# Side-chain swaps in a minibinder against a flatworm kinase domain protein

The target is a protein kinase domain-containing protein from Platyhelminthes.

Target sequence: MGEFIRSAFGYFGNSGSTNKENELVGQVIEVGKNNYRIKRVIAEGGYAVVFEGIDTTKGKSVAIKRLLAHDQETSKNILNEIGVLKKLNGDPNIIGFLSAASVGKEKSKHVGTEFLIVTEFCSGGSLPDYLPTPHHQPPLAPDVVLQVLYQASRAVQHMHKQSPPIIHRDLKVENLLLSDIYTIKLCDFGSASIQTYSPNISWSAAERGKVQEDVSIKVK

Starting binder: MSDEQKEAIKALRLFFKLFRWQREAYKNPDDPDEKMEIQYRFDIKLAKLLDKIEKLLKRFKKK

Backbone model:
Amino acid sequence: MGEFIRSAFGYFGNSGSTNKENELVGQVIEVGKNNYRIKRVIAEGGYAVVFEGIDTTKGKSVAIKRLLAHDQETSKNILNEIGVLKKLNGDPNIIGFLSAASVGKEKSKHVGTEFLIVTEFCSGGSLPDYLPTPHHQPPLAPDVVLQVLYQASRAVQHMHKQSPPIIHRDLKVENLLLSDIYTIKLCDFGSASIQTYSPNISWSAAERGKVQEDVSIKVK
Amino acid sequence: MSDEQKEAIKALRLFFKLFRWQREAYKNPDDPDEKMEIQYRFDIKLAKLLDKIEKLLKRFKKK
């Protein structure tokens, strides 16, 4: 129970509450071609709720993020988050994307477009729960700390190696989740942007090649 | 504290510093040239951190 609460903080940073009842808890919902039973609220923020759910066919836990978009700009940002998740999917250190859908809206002026994003569930909580405070040693062994940092760094490199590069823009340790004690997953791409290289930047081909080679050698 | 613990803590502090640096650098939207420079500097720092972590992991594994 406490471990699930810690993992929920990573989905929203520190903004959510994990003990609220919600109208969807207990229900089976369809996202894409899959059905999920909603078990409980993990976190709650202003425009989003995260649930733990169960894939009714596979019996596997998932995280389900429900977002409300009250205008077109917010809808485009959520679609961008989904697009980034899909593009990055498959990397062992990026939260696994499973499905997404927009939920049709009634005529009500008070309800916007709802989106559902289904990802893998990370039961190990978020990295800050495992890090040292100013007055005691870290709870993790030194080699485990290094493994965690390696994986987090590799996840960021994977984003920056995309063509074009994807920049997270909200990198913080709260967005590093543990699927188990040795496996880190980067999450929360709501602030991510696709880097557009300006053609007005006057770099020689040799200068660009040298910078790219330096980064590629270290990254590889 | 062992040498291994000291090195892991140093890497952890560098990691926190790097993540904080990027968040602060991207807070203010602005010049595309500045954003590109921020990314190149971040990528260089990240590559150096990764290299350090890899070397430490190899040393720890030999024990």

All structures and binding changes here are computed rather than measured, and reflect how a structure prediction model rates each variant's interface.

1. Is binding preserved, improved or reduced after swapping the binder's Phe60 to Trp? Prediction: preserved. Near the end of helix 2, either ring rests against the target's Pro142, Asp143 and Leu146. The larger one finds no new partner, and binder Ala8 loses touch with target Leu146. The starting design remains the running best.

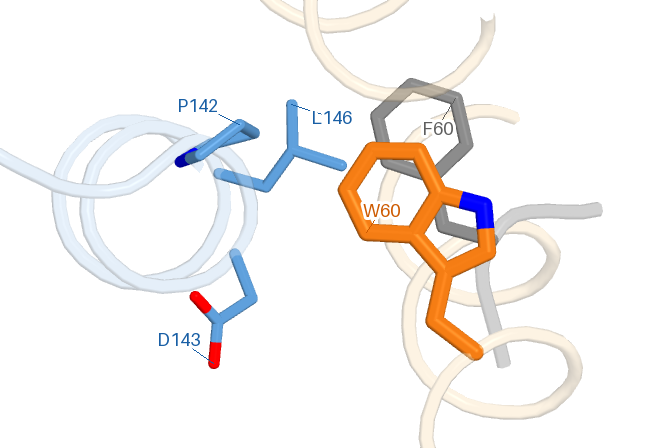
Phe60 to Trp, with the old side chain in gray, the new one in orange and target Pro142, Asp143 and Leu146 in blue. The close-ups each come from a single predicted structure, whose polar contacts are dashed; the text counts only contacts that most of the models share.

2. Does binding get better or worse with Leu50 to Met? Prediction: better. Both side chains reach from helix 2 to the target's Tyr150, Ser153, Arg154 and Gln157. The unchanged partners leave the gain unexplained, though flexible, unbranched methionine may fit this partly polar patch more comfortably. Met50 joins the running best.

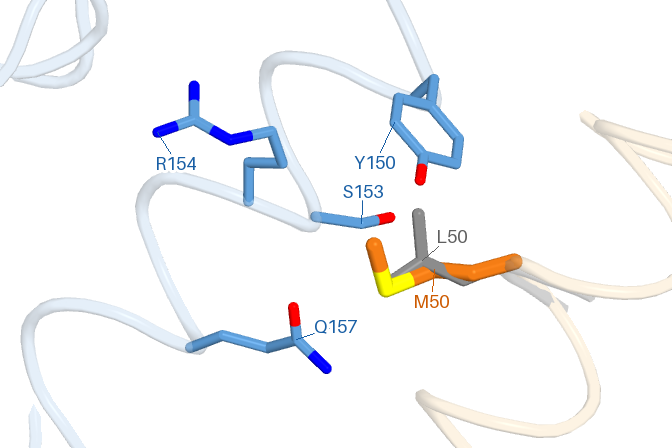
Leu50 to Met beside target Tyr150, Ser153, Arg154 and Gln157.

3. Would Phe19 to Met, Asp43 to Asn, Met50 to Phe and Glu54 to His together tighten or loosen the grip? Prediction: loosen it greatly. The binder can no longer be placed reliably. In the running best, Phe19 touches target Val156 and Leu171, while Asp43 and Glu54 hydrogen-bond to target His160 and Tyr150, respectively. Disturbing those bonds or crowding position 50 could be costly, but no single swap can be blamed, and none is kept.

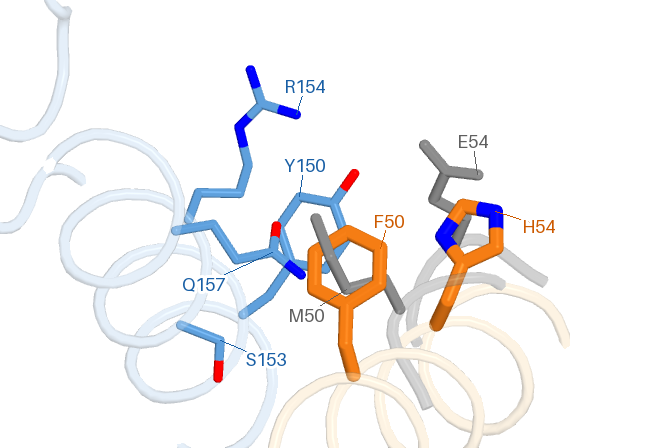
Met50 to Phe and Glu54 to His beside target Tyr150, Ser153, Arg154 and Gln157.

4. Does combining Glu4 to Leu, Ala8 to Gly, Phe42 to Leu and Phe60 to Met help or hurt? Prediction: it hurts badly. Leu4 still meets target Pro142, but Gly8 gives up alanine's close fit against target Pro142, Val145 and Leu146. Leu42 lets go of target Val156 and His160, and Met60 retains only target Asp143. The binder shifts, and its Arg23 trades a hydrogen bond to target Leu171 for a salt bridge with Asp170. Thinner packing probably outweighs the new contacts, and the variant is dropped.

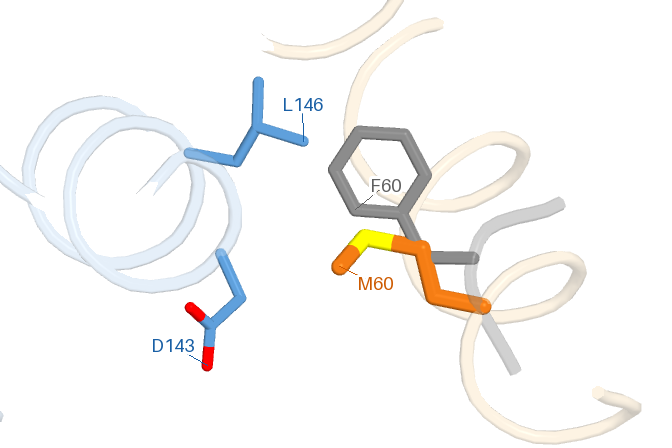
Phe60 to Met near target Asp143 and Leu146, with the old binder overlaid on the new pose.

5. Is binding lost with Leu12 to Phe? Prediction: no, it's preserved. Either residue on helix 1 lies against the target's Leu131 and Leu149, suggesting a greasy patch that accepts a ring without rewarding it. Leu12 stays.

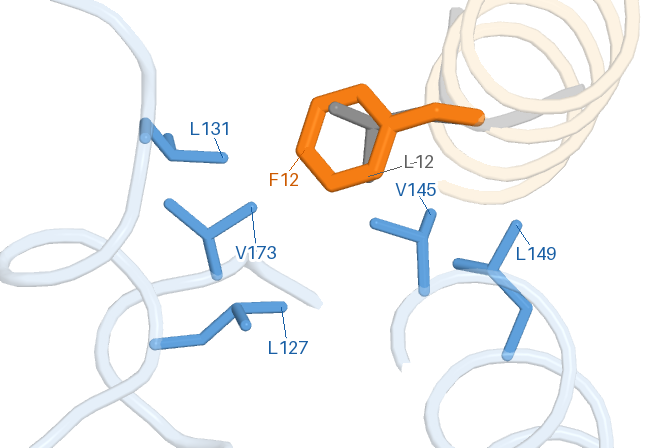
Leu12 to Phe among target residues including Leu131, Val145 and Leu149.

6. Is binding preserved, improved or reduced following Tyr26 to Phe, Phe42 to Arg, Asp43 to Asn and Met50 to Phe? Prediction: sharply reduced. No dependable arrangement emerges, so the new contacts are unknown. Beforehand, Tyr26 touches target Ile167, and Phe42 covers target Val156 and His160, where a charged arginine may be unwelcome. Asn43 and Phe50 also appear in variant 3, making them suspects too. The running best stands.

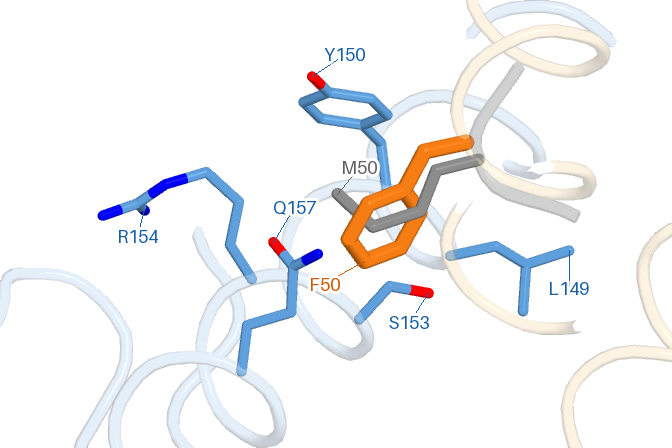
Met50 to Phe, overlaid on the earlier pose, near target Tyr150, Ser153, Arg154 and Gln157.

7. Does binding get better or worse with Ala11 to Gln, Phe19 to Leu, Pro29 to Ala and Phe60 to Trp? Prediction: most likely neither. Gln11 reaches target Leu146, which alanine only grazes, while Leu19 keeps target Leu171 but loses Val156. Loop position 29 has no lasting target contact either way, Trp60 keeps the same partners, and binder Pro32 leaves target Tyr197. Small gains and losses may cancel, and nothing carries forward.

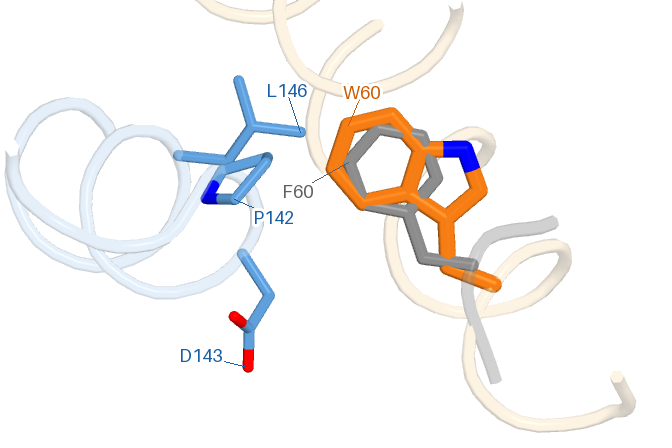
Phe60 to Trp beside target Pro142, Asp143 and Leu146.

8. Would Gln5 to Asp, Pro32 to Tyr, Leu46 to Trp and Phe60 to Ser tighten or loosen the grip? Prediction: loosen it greatly. The binder's placement becomes uncertain. All four original residues touch the target: Gln5 at Pro142, Pro32 at Tyr197, Leu46 at Ser153 and Val156, and Phe60 around Leu146. Tryptophan may be too bulky for the middle of the interface and serine too small to replace a ring, but their effects can't be separated. The swaps are discarded.

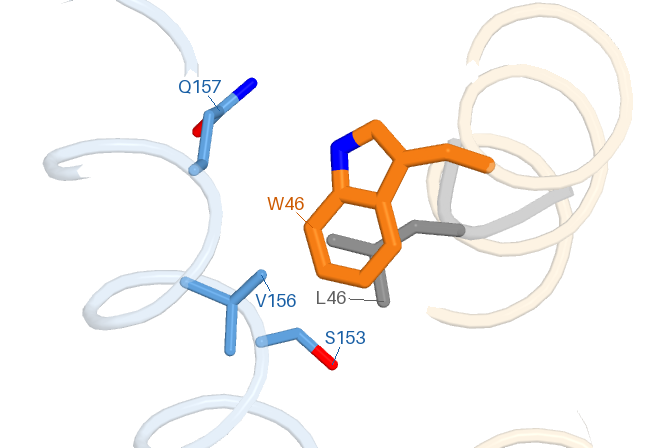
Leu46 to Trp beside target Ser153, Val156 and Gln157.

9. Does Ile9 to Thr help or hurt? Prediction: neither. This helix 1 position makes no consistent contact with the target before or after, which may be why a more polar side chain matters so little. Ile9 stays.

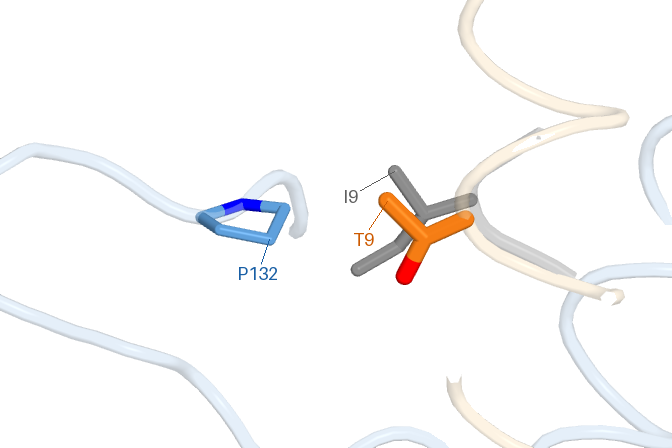
Ile9 to Thr, shown with target Pro132.

10. Is binding lost with Ala8 to His? Prediction: yes, it declines steeply. Alanine's methyl group on helix 1 tucks against target Pro142, Val145 and Leu146. Histidine loses the Val145 contact, and binder Glu4 comes away from target Pro142. The space seems too tight for a polar ring, and Ala8 stays.

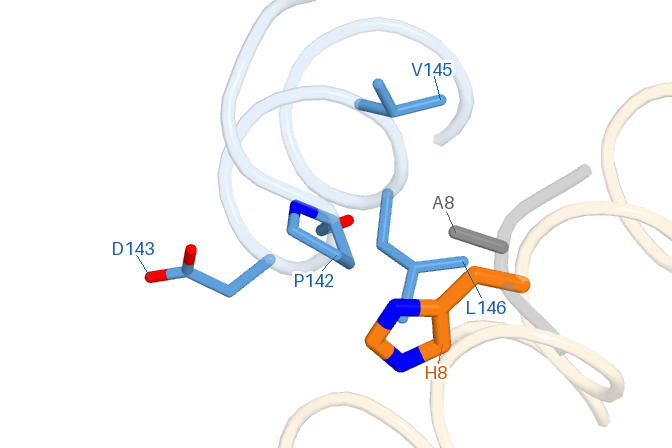
Ala8 to His beside target Pro142, Asp143, Val145 and Leu146.

11. Is binding preserved, improved or reduced following Phe16 to Ile? Prediction: improved. Both residues on helix 1 touch target Val173, so the contacts offer no clear cause. Perhaps a compact, branched side chain sits more easily against that valine than a broad ring does. Ile16 joins Met50 in the running best.

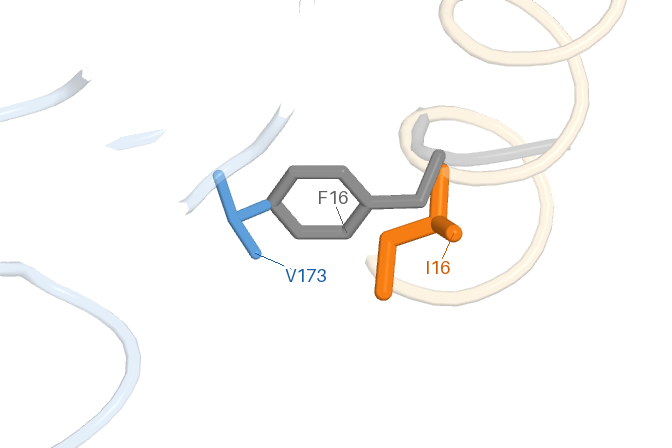
Phe16 to Ile near target Val173, with the old binder overlaid on the new pose.

12. Does binding get better or worse with Lys35 to Asp? Prediction: most likely neither. Early in helix 2, lysine only brushes target Gln195, whereas negatively charged aspartate forms a salt bridge with target Arg169. Binder Gln39 gains contact with target His160 but loses its hydrogen bond to Gln195, and binder Ile16 and Met36 part from target Val173 and Tyr197. These losses may offset the bridge, and the swap isn't kept.

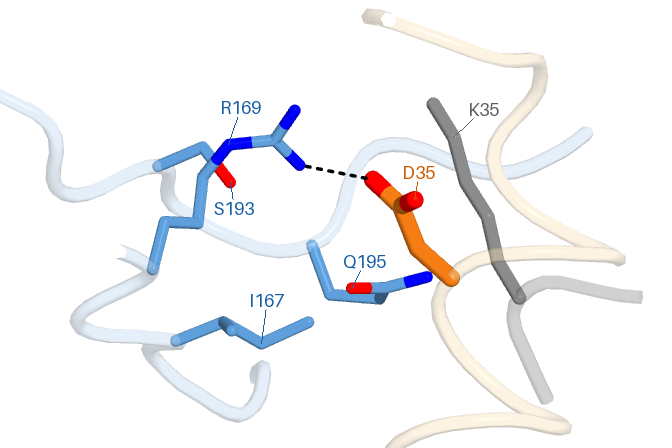
Lys35 to Asp beside target Ile167, Arg169, Ser193 and Gln195.

13. Would Glu4 to Pro, Ile16 to Val, Glu37 to Asp and Leu46 to Asp tighten or loosen the grip? Prediction: loosen it greatly. The model finds no convincing way to seat the binder. In the running best, Glu4 meets target Pro142, Ile16 meets target Val173, and Glu37 has no regular target partner. Placing a charge where Leu46 covers target Ser153 and Val156 is a plausible cause, though proline and aspartate can also weaken helices. All four swaps are dropped.

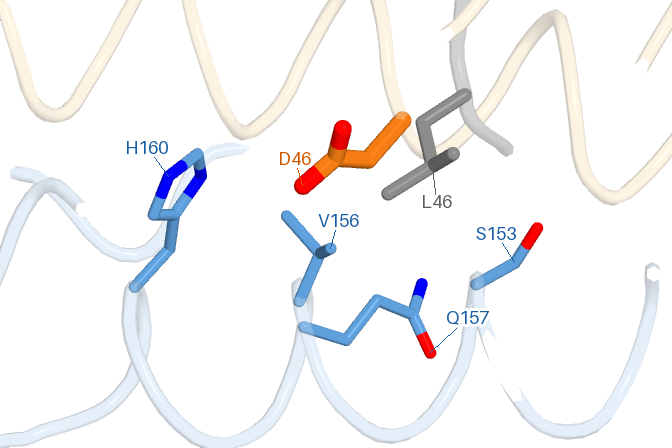
Leu46 to Asp, overlaid on the earlier pose, near target Ser153, Val156, Gln157 and His160.

14. Does Ala11 to Met help or hurt? Prediction: neither. Alanine on helix 1 scarcely reaches target Leu146 and Leu149, while methionine settles against Leu146, as glutamine does in variant 7. Other binder residues already cover that leucine, so another may add little. Ala11 stays.

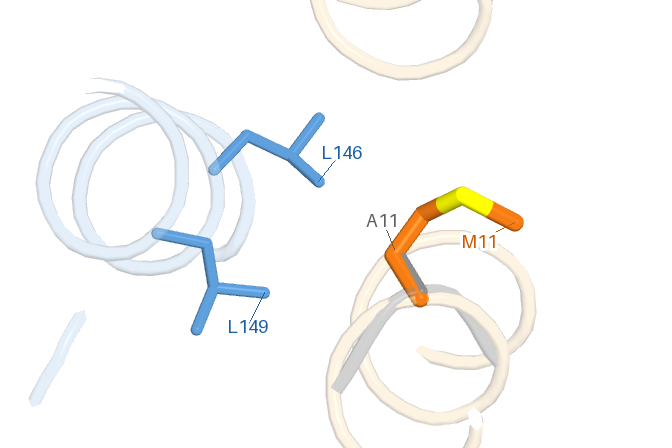
Ala11 to Met beside target Leu146 and Leu149.

15. Is binding lost with Lys6 to Arg, Phe15 to Leu, Lys35 to Met and Gln39 to Met? Prediction: no, it improves. Met35 lies against target Ile167, Arg169 and Gln195, where lysine hardly makes contact. Met39 gives up glutamine's hydrogen bond to target Gln195 but keeps Pro165 and Ile167 and adds His160. Binder Gln22 and Tyr26 gain hydrogen bonds involving backbone atoms with target Leu171 and Arg169, and binder Met36 reaches target Pro165. Meanwhile, Leu15 keeps target Leu149 but loses Ala152, Val173 and Leu176, binder Phe19 leaves target Val156, and position 6 stays out of the interface. Better packing along the target's loops may explain the gain, though no swap is isolated. All four enter the running best.

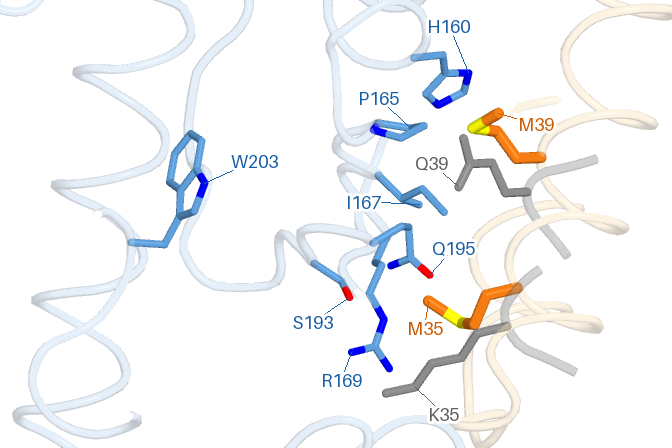
Gln39 to Met and Lys35 to Met among target residues including His160, Pro165, Ile167, Arg169 and Gln195.

16. Is binding preserved, improved or reduced following Glu4 to Ala? Prediction: preserved. At the start of helix 1, alanine touches target Pro142 as glutamate does, suggesting that this contact needs neither length nor charge. The running best keeps Glu4.

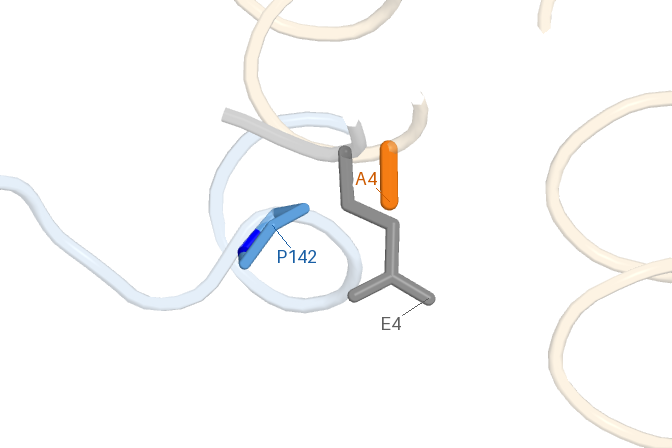
Glu4 to Ala beside target Pro142.

The overall best is variant 15, which has a confidently modelled interface and is predicted to bind far better than the start. It carries Lys6 to Arg, Phe15 to Leu, Phe16 to Ile, Lys35 to Met, Gln39 to Met and Leu50 to Met.

Final binder: MSDEQREAIKALRLLIKLFRWQREAYKNPDDPDEMMEIMYRFDIKLAKLMDKIEKLLKRFKKK

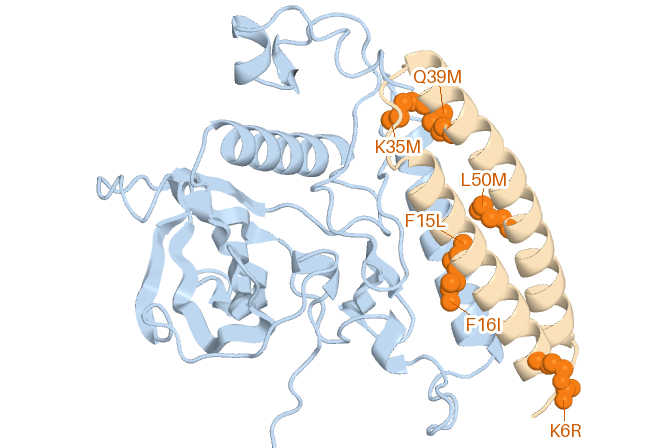
The final complex, with the target in pale blue, the binder in pale orange and side chains that differ from the start as orange spheres.

For this target, the predictions favor a long, mostly hydrophobic face spread across two helices. At one end, the binder's small Ala8, nonpolar Leu12, Leu15, Ile53, Leu56 and Leu57, and an aromatic ring at 60 cover the area around target Pro142, Leu146 and Leu149. In the middle, binder Phe42, Leu46 and Met50 follow the target helix from Tyr150 to His160, while binder Ile16 and Phe19 meet the target loop from Leu171 to Val173. Flexible Met50 and compact Ile16 each help as single swaps. Met35 and Met39, near target Ile167, are supported only as part of a group.

The favored design also hydrogen-bonds through Gln22 and Arg23 to the backbone of target Leu171, through Tyr26 to target Arg169, and through Asp43 and Glu54 to target His160 and Tyr150.

The clearest thing to avoid is a bulky residue like histidine at binder position 8. Combined swaps cast less certain doubt on glycine there, bulk or charge at 46, removing the ring at 42 or 60, and pairing Asn43 with Phe50. Larger side chains at 11, 12 or 60 and a salt bridge from 35 bring no predicted gain, so fit appears to matter more than added size or an extra contact.